The binder covers a largely hydrophobic surface on the bacterial HTH-type transcriptional regulator SutR, formed by its N-terminal helix, two other helical stretches and the loops beside them.

Target sequence: MNSKAFVAQISQRLRELRIARGWSLDAAAKKTGVSKAMLGQVERGESSPTIGTLWKIASGFESSFSSFFSEQSEKKEPSVTFPNDPAMQIHTIFPYSSDTRMEVFEITLCDNHEQQSSPHQLGVIEHVIVVEGTLEFYFDGTWHTLVVGEKTRFYADQPHAYRVVGDRGVFHNIINYPHTDSSTEL

Starting binder: SPDDNEVSVKEFYEMLDKNGLPLSRRQIQEVLMKVLKKDGPFDENDETQLIKFDQFVEIITDLLRILRQ

Predicted starting complex, target first:
Amino acid sequence: MNSKAFVAQISQRLRELRIARGWSLDAAAKKTGVSKAMLGQVERGESSPTIGTLWKIASGFESSFSSFFSEQSEKKEPSVTFPNDPAMQIHTIFPYSSDTRMEVFEITLCDNHEQQSSPHQLGVIEHVIVVEGTLEFYFDGTWHTLVVGEKTRFYADQPHAYRVVGDRGVFHNIINYPHTDSSTEL
Amino acid sequence: SPDDNEVSVKEFYEMLDKNGLPLSRRQIQEVLMKVLKKDGPFDENDETQLIKFDQFVEIITDLLRILRQ
């Protein structure tokens, strides 16, 4: 990919990520340390960002390089896939529907299993609700422990992981796929 | 960084460590050696070897291509 195509891709991804997070340009400027004027110019394709500016943007959005820099030649229906592992059993409660932009799984982890997850698509949010046992979730650079009835949510376009403490744990994973168009107002 | 449009090899590894990229150090070194035209591995703390914007784009593109394999 040449540098001109790369810059055009970054312009589109910056806008998509900002809208998915519900951030204004002012909020994004605060998070990234890049001026509102510069972010606006980059989003509109009016300015080519430097490496330093790209790094500040990716870091401020807490987005992985693979999520931020990947080509968008992929189509269409968003999907999360899981490895075939006997210590991790997955049951789809509600498959993806464009009406809701959500996908819901019941996930069972066994035998102190720890499942590493690569970052998902930009702006994907995972909501986890513990149904059985004690589970731990890695996001925002740390582990979070949850017991039955507890819940949390996190942006899943970062490195994240799930693990069970003990023999068995069950959680519901409610995955929200954001809109990628400008209809999300900030 | 002394130049926002160039980064050292050290700064590049720092960026990768912060933002996560599930590639081995060997895979990253092979792409760096190819794009920067060096016959042996870089010291990950090398502050003198610089990566220019066009080289950065080529490196990132190649690393992402490896991830798809």

All structures and outcomes here are computed, with each effect judged by comparing predicted interfaces, and none is measured. Each round changes the binder and compares it with the parent, the best design up to that point.

Round 1 puts tyrosine in place of Phe56, which sits in the binder's third helix against target Ile51. Predicted affinity decreases, and no reliable pose emerges. The only addition is a hydroxyl, which probably lacks room or a hydrogen-bond partner in this nonpolar spot.

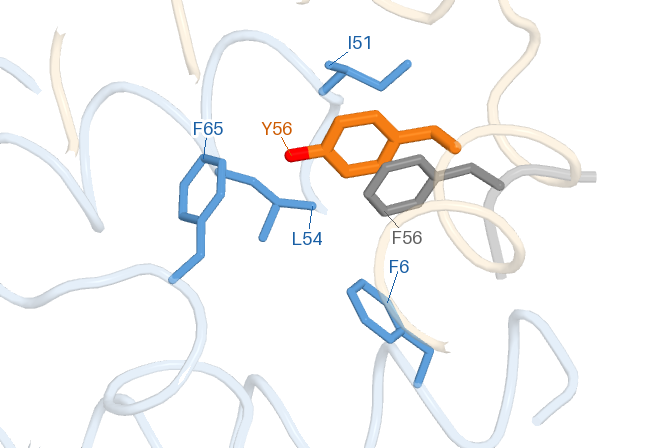
Tyrosine in place of Phe56 near target Phe6, Ile51, Leu54 and Phe65, with the old side chain gray, the new one orange and target residues blue. These views use one predicted model apiece and draw its polar contacts as dashes; the text follows the consensus of the predictions, so the two can differ.

Round 2 brings glutamate in place of Asp4, methionine in place of Asn19 and methionine in place of Leu21. Asp4, in the N-terminal loop, grazes target Thr50, Ile51 and Gly52. Asn19, in the first helix, rests on target Phe65, while the loop residue Leu21 brushes target Phe65 and Ser66.

The modelled interaction gets stronger, and this becomes the parent. Glu4 makes backbone-to-backbone hydrogen bonds with target Ile51 and Gly52. Met19 reaches the target's Trp55, Ala58, Ser64, Phe65, Phe68 and Phe69, and Met21 settles on Phe65. Flexible, nonpolar methionine plausibly suits this aromatic cluster, though the three changes share the credit.

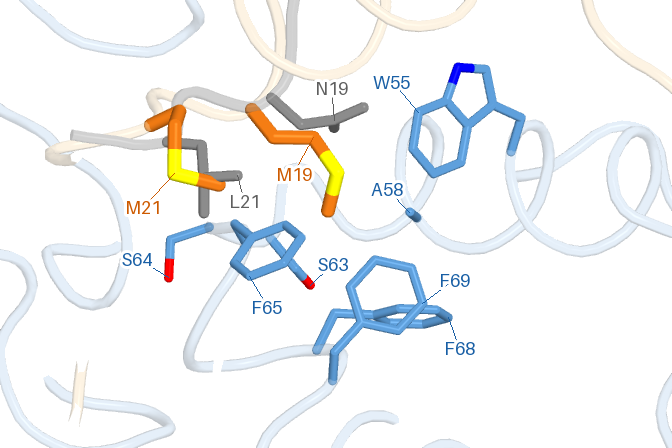
Methionines in place of Asn19 and Leu21, with target Trp55, Ala58, Phe65, Phe68 and Phe69.

Round 3 tries glutamine in place of Glu6, tyrosine in place of Phe53 and lysine in place of Phe56. Glu6 only skims target Ile51. In the third helix, Phe53 lies against target Ser3, Phe6, Val7 and Ile51, and Phe56 against target Ile51 and Phe69.

The variant scores far below the parent and binds elsewhere in the model. Tyr53 hydrogen-bonds to target His127, Lys56 to the backbone of target Thr100, and Gln6 has no lasting contact. Making both rings' positions more polar likely spoils the fit to the original patch.

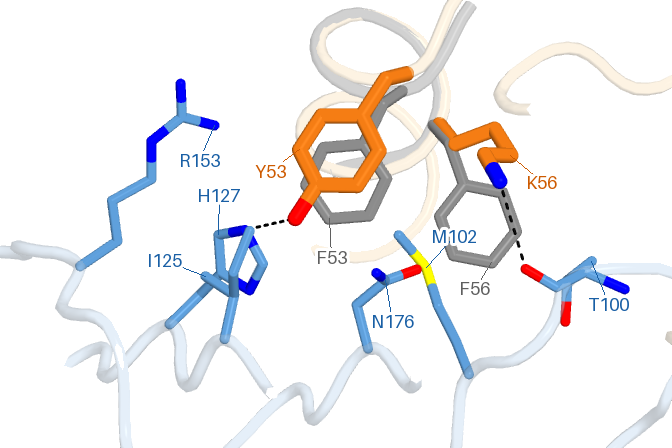
Tyrosine in place of Phe53 and lysine in place of Phe56, overlaid near target Thr100, Met102, His127 and Asn176.

Round 4 has asparagine in place of Val7, methionine in place of Lys52 and leucine in place of Phe56. All three old residues meet target Ile51, Lys52 only faintly, and Phe56 also touches target Phe69. Predicted affinity decreases sharply, with no dependable pose. A polar residue at 7 and a smaller one at 56 may both erode the hydrophobic cover over that isoleucine.

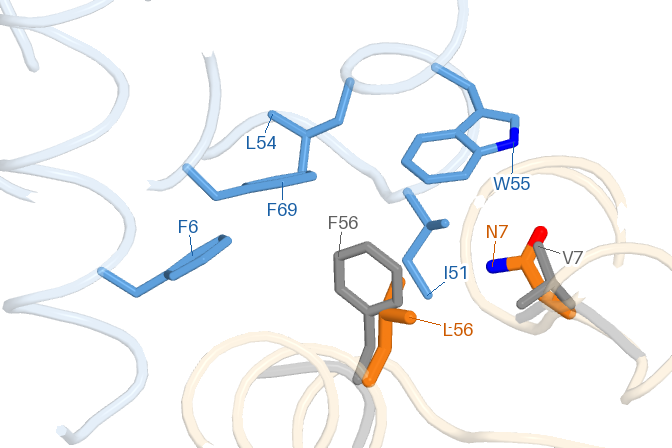
Leucine in place of Phe56 and asparagine in place of Val7, overlaid on the parent's pose by target Phe6, Ile51 and Phe69.

In round 5 the changes are histidine in place of Glu4, arginine in place of Lys18 and lysine in place of Phe53. Glu4 bonds to the target backbone, Lys18 has no consistent partner, and Phe53 spans the target's N-terminal helix and Ile51. This combination badly underperforms in silico, and its placement is uncertain. A charge on that hydrophobic surface is the likeliest cause, though it is not isolated.

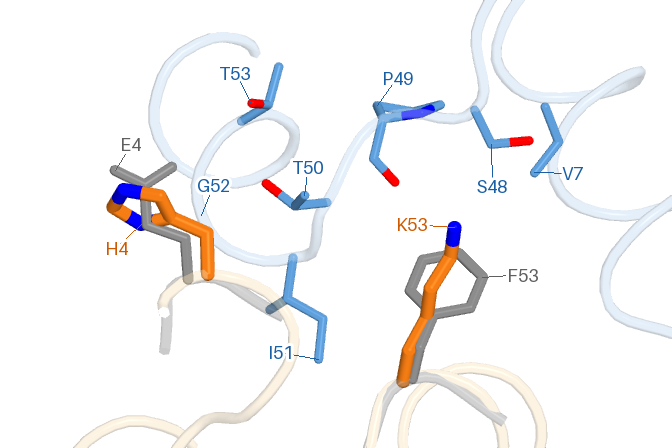
Lysine in place of Phe53 and histidine in place of Glu4, overlaid on the parent's pose by target Val7, Thr50, Ile51 and Gly52.

Round 6 combines asparagine in place of Val7, leucine in place of Lys52 and proline in place of Phe53, again altering residues around target Ile51. The modelled interaction gets much weaker, and no convincing pose appears. Proline removes the ring and may distort the helix, while Asn7 gives up a nonpolar contact.

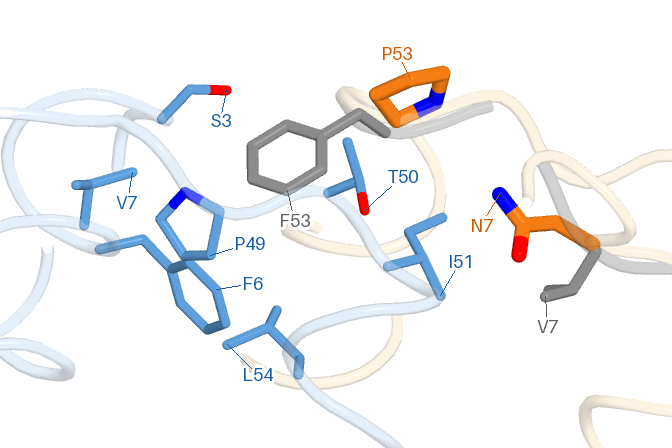
Proline in place of Phe53 and asparagine in place of Val7, overlaid on the parent's pose by target Ser3, Phe6, Val7 and Ile51.

Round 7 uses alanine in place of Glu4, leucine in place of Phe56 and arginine in place of Leu67. Their old partners on the target are, respectively, the Ile51–Gly52 backbone, Ile51 with Phe69, and Phe65. The set is computed to be strongly unfavorable, with no trustworthy pose. Reduced bulk at 56 and a charge beside target Phe65 are both plausible causes.

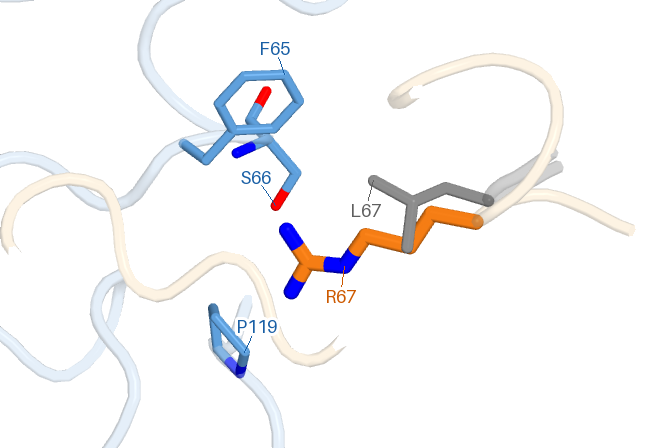
Arginine in place of Leu67, overlaid on the parent's pose by target Phe65, Ser66 and Pro119.

Round 8 tests methionine in place of Asn5, a loop residue that touches target Thr50 and hydrogen-bonds to the backbone of target Ile51. Predicted affinity decreases steeply. Met5 keeps the threonine contact but loses the bond, which suggests that the small amide anchors this loop in a way hydrophobic bulk cannot.

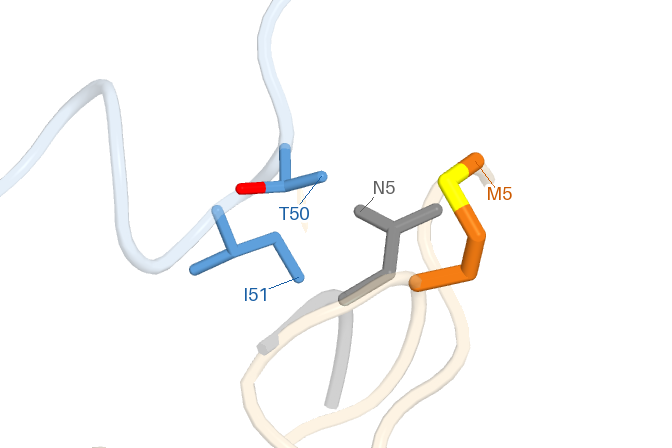
Methionine in place of Asn5, with target Thr50 and Ile51.

Round 9 puts glutamine in place of Lys52, the loop residue just within reach of target Ile51. It scores about level with the parent, which is retained. Gln52 is equally peripheral and nearby contacts shuffle a little, so the charge here seems to matter little.

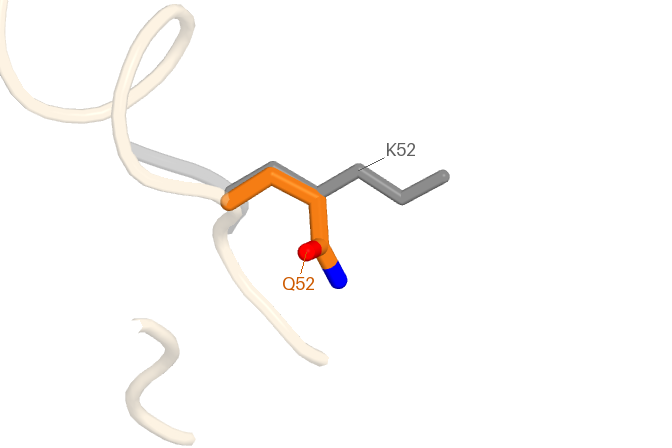
Glutamine in place of Lys52, with no target residue near enough to be drawn.

Round 10 alters the third helix with tyrosine in place of Val57, tryptophan in place of Ile60 and isoleucine in place of Leu64. On the target, Val57 touches Ser3 and Phe6, Ile60 touches Phe6, Phe65 and Phe69, and Leu64 touches Phe65, Phe69 and Ser70. The design falls far below the parent in silico and cannot be placed with confidence. Two large rings probably overfill a closely packed face.

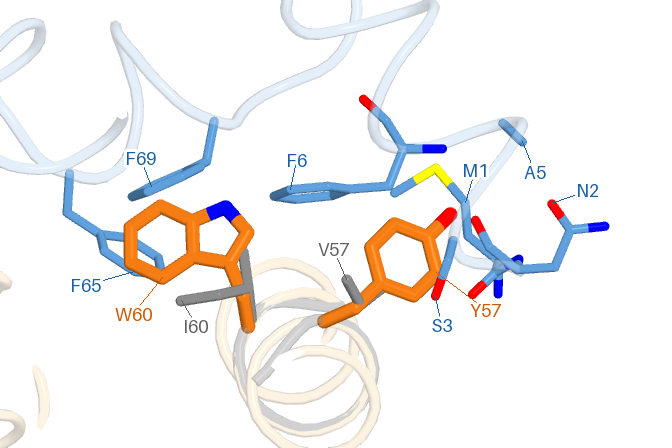
Tryptophan in place of Ile60 and tyrosine in place of Val57, overlaid on the parent's pose by target Ser3, Phe6, Phe65 and Phe69.

Round 11 tries glutamate in place of Leu64, whose target neighbours are Phe65, Phe69 and Ser70. The modelled interaction gets far weaker. The pose shifts, with Glu64 hydrogen-bonding to target Ser66 and the Phe65–Ser66 backbone, while the binder's Leu16 and Met19 come off target Phe65. Satisfying the carboxylate seems to cost valuable packing.

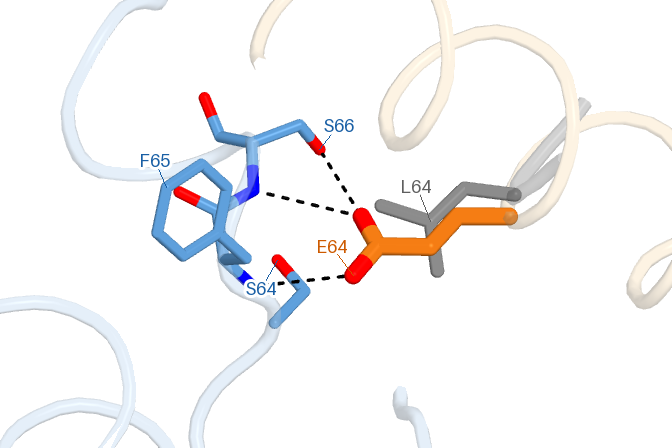
Glutamate in place of Leu64, overlaid near target Ser64, Phe65 and Ser66.

Round 12 puts asparagine in place of Leu64, at the same spot on the target. Predicted affinity increases, and the change is carried forward. Asn64 hydrogen-bonds to the backbone of target Phe69, and binder Arg68 gains a salt bridge to target Glu71. Unlike leucine or glutamate, a short neutral amide can apparently satisfy this backbone without dislodging the binder.

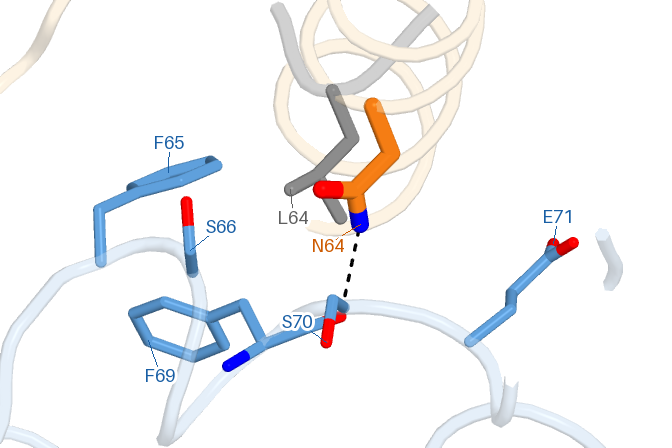
Asparagine in place of Leu64, with target Phe65, Phe69, Ser70 and Glu71.

Round 13 introduces glutamine in place of Lys18, lysine in place of Gly20 and asparagine in place of Gln29. In the current parent, Lys18 leans on target Trp55, the loop residue Gly20 grazes target Phe65, and Gln29, in the second helix, has no stable target contact.

The variant outperforms the parent in silico and replaces it. Gln18 hydrogen-bonds to target Trp55 and Ser59, and the binder's Glu11 and Glu14 now lie against that tryptophan as Met19 leaves it. Lys20 just reaches target Asp140, and Asn29 stays clear of the interface. Gln18 is the most plausible contributor, but it is not tested alone.

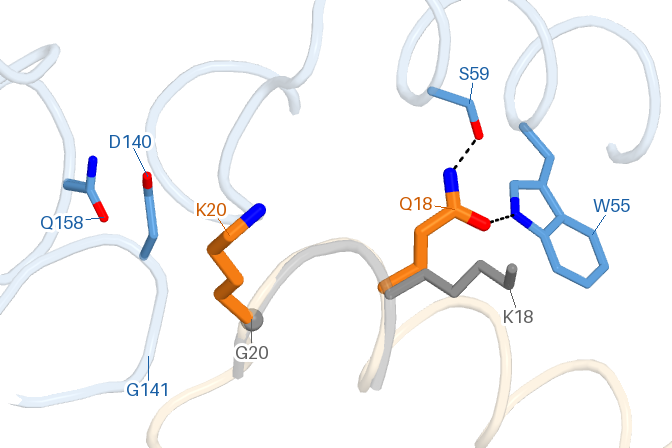
Glutamine in place of Lys18 and lysine in place of Gly20, overlaid near target Trp55, Ser59 and Asp140.

Round 14 has alanine in place of Met15, which sits in the first helix against target Trp55. The change is computed to be highly unfavorable. Ala15 still touches the ring, and the binder's Phe12 and Met19 come into contact with it, but Glu11, Glu14 and Gln18 lose their hold on it. The long methionine probably supports that whole arrangement.

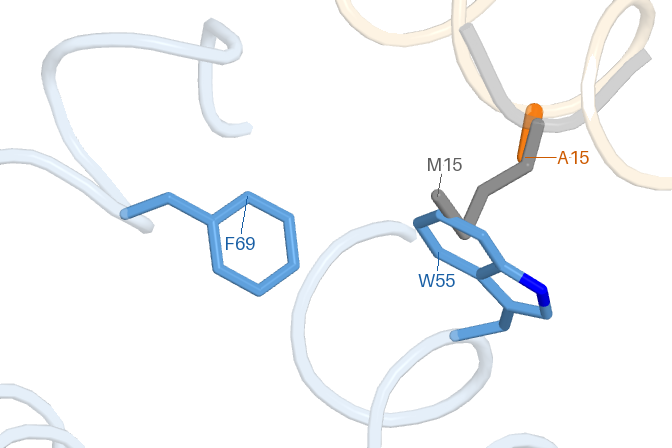
Alanine in place of Met15, with target Trp55 and Phe69.

Round 15 takes aspartate in place of Glu4, proline in place of Met21 and leucine in place of Asn64. Glu4 currently bonds to the backbone of target Gly52, Met21 rests on target Phe65, and Asn64 bonds to the backbone of target Phe69. The variant scores below the parent. Pro21 keeps the Phe65 contact, but Asp4 and Leu64 trade their hydrogen bonds for packing. That agrees with round 12, although any of the three changes could contribute.

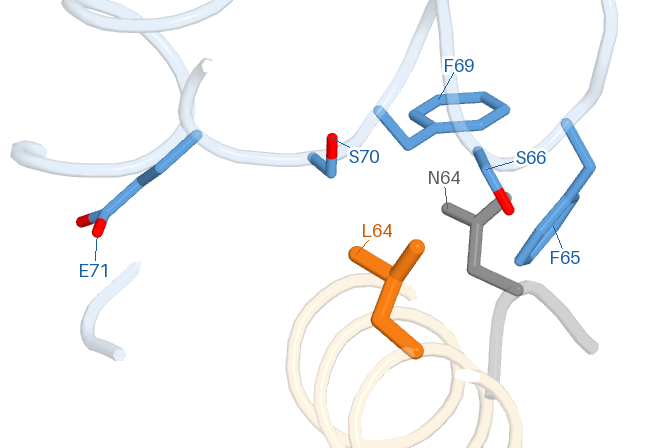
Leucine in place of Asn64, with target Phe65, Phe69, Ser70 and Glu71.

The best design overall comes from round 13 and carries Glu4, Gln18, Met19, Lys20, Met21, Asn29 and Asn64. It scores far above the starting binder, and its interface is predicted with confidence.

Final binder: SPDENEVSVKEFYEMLDQMKMPLSRRQINEVLMKVLKKDGPFDENDETQLIKFDQFVEIITDLNRILRQ

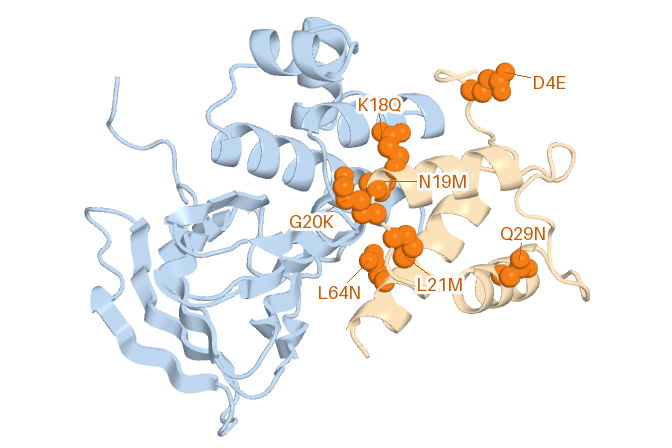
The final complex, with the target pale blue, the binder pale orange and side chains that differ from the start as orange spheres.

For this target, the predictions favor a closely fitted hydrophobic centre. The binder's Val7, Phe53 and Phe56 cover target Ile51, and its modestly sized Val57 and Ile60 meet target Phe6. Binder Met15 lies on target Trp55, while Leu16, Met19, Met21, Leu63 and Leu67 surround target Phe65. At the rim, the predictions favor neutral amides at binder positions 5, 18 and 64, which hydrogen-bond to the target's Ile51 backbone, Trp55 and Ser59, and Phe69 backbone, respectively. Glu4 adds a backbone bond to target Gly52.

The clearest things to avoid, by these predictions, are a hydroxyl on the ring at binder position 56, methionine at 5, truncation at 15 and a negative charge at 64. Combined changes also argue, less directly, against replacing the binder's Phe53, putting polar groups at 7 or 67, and adding large rings at 57 and 60.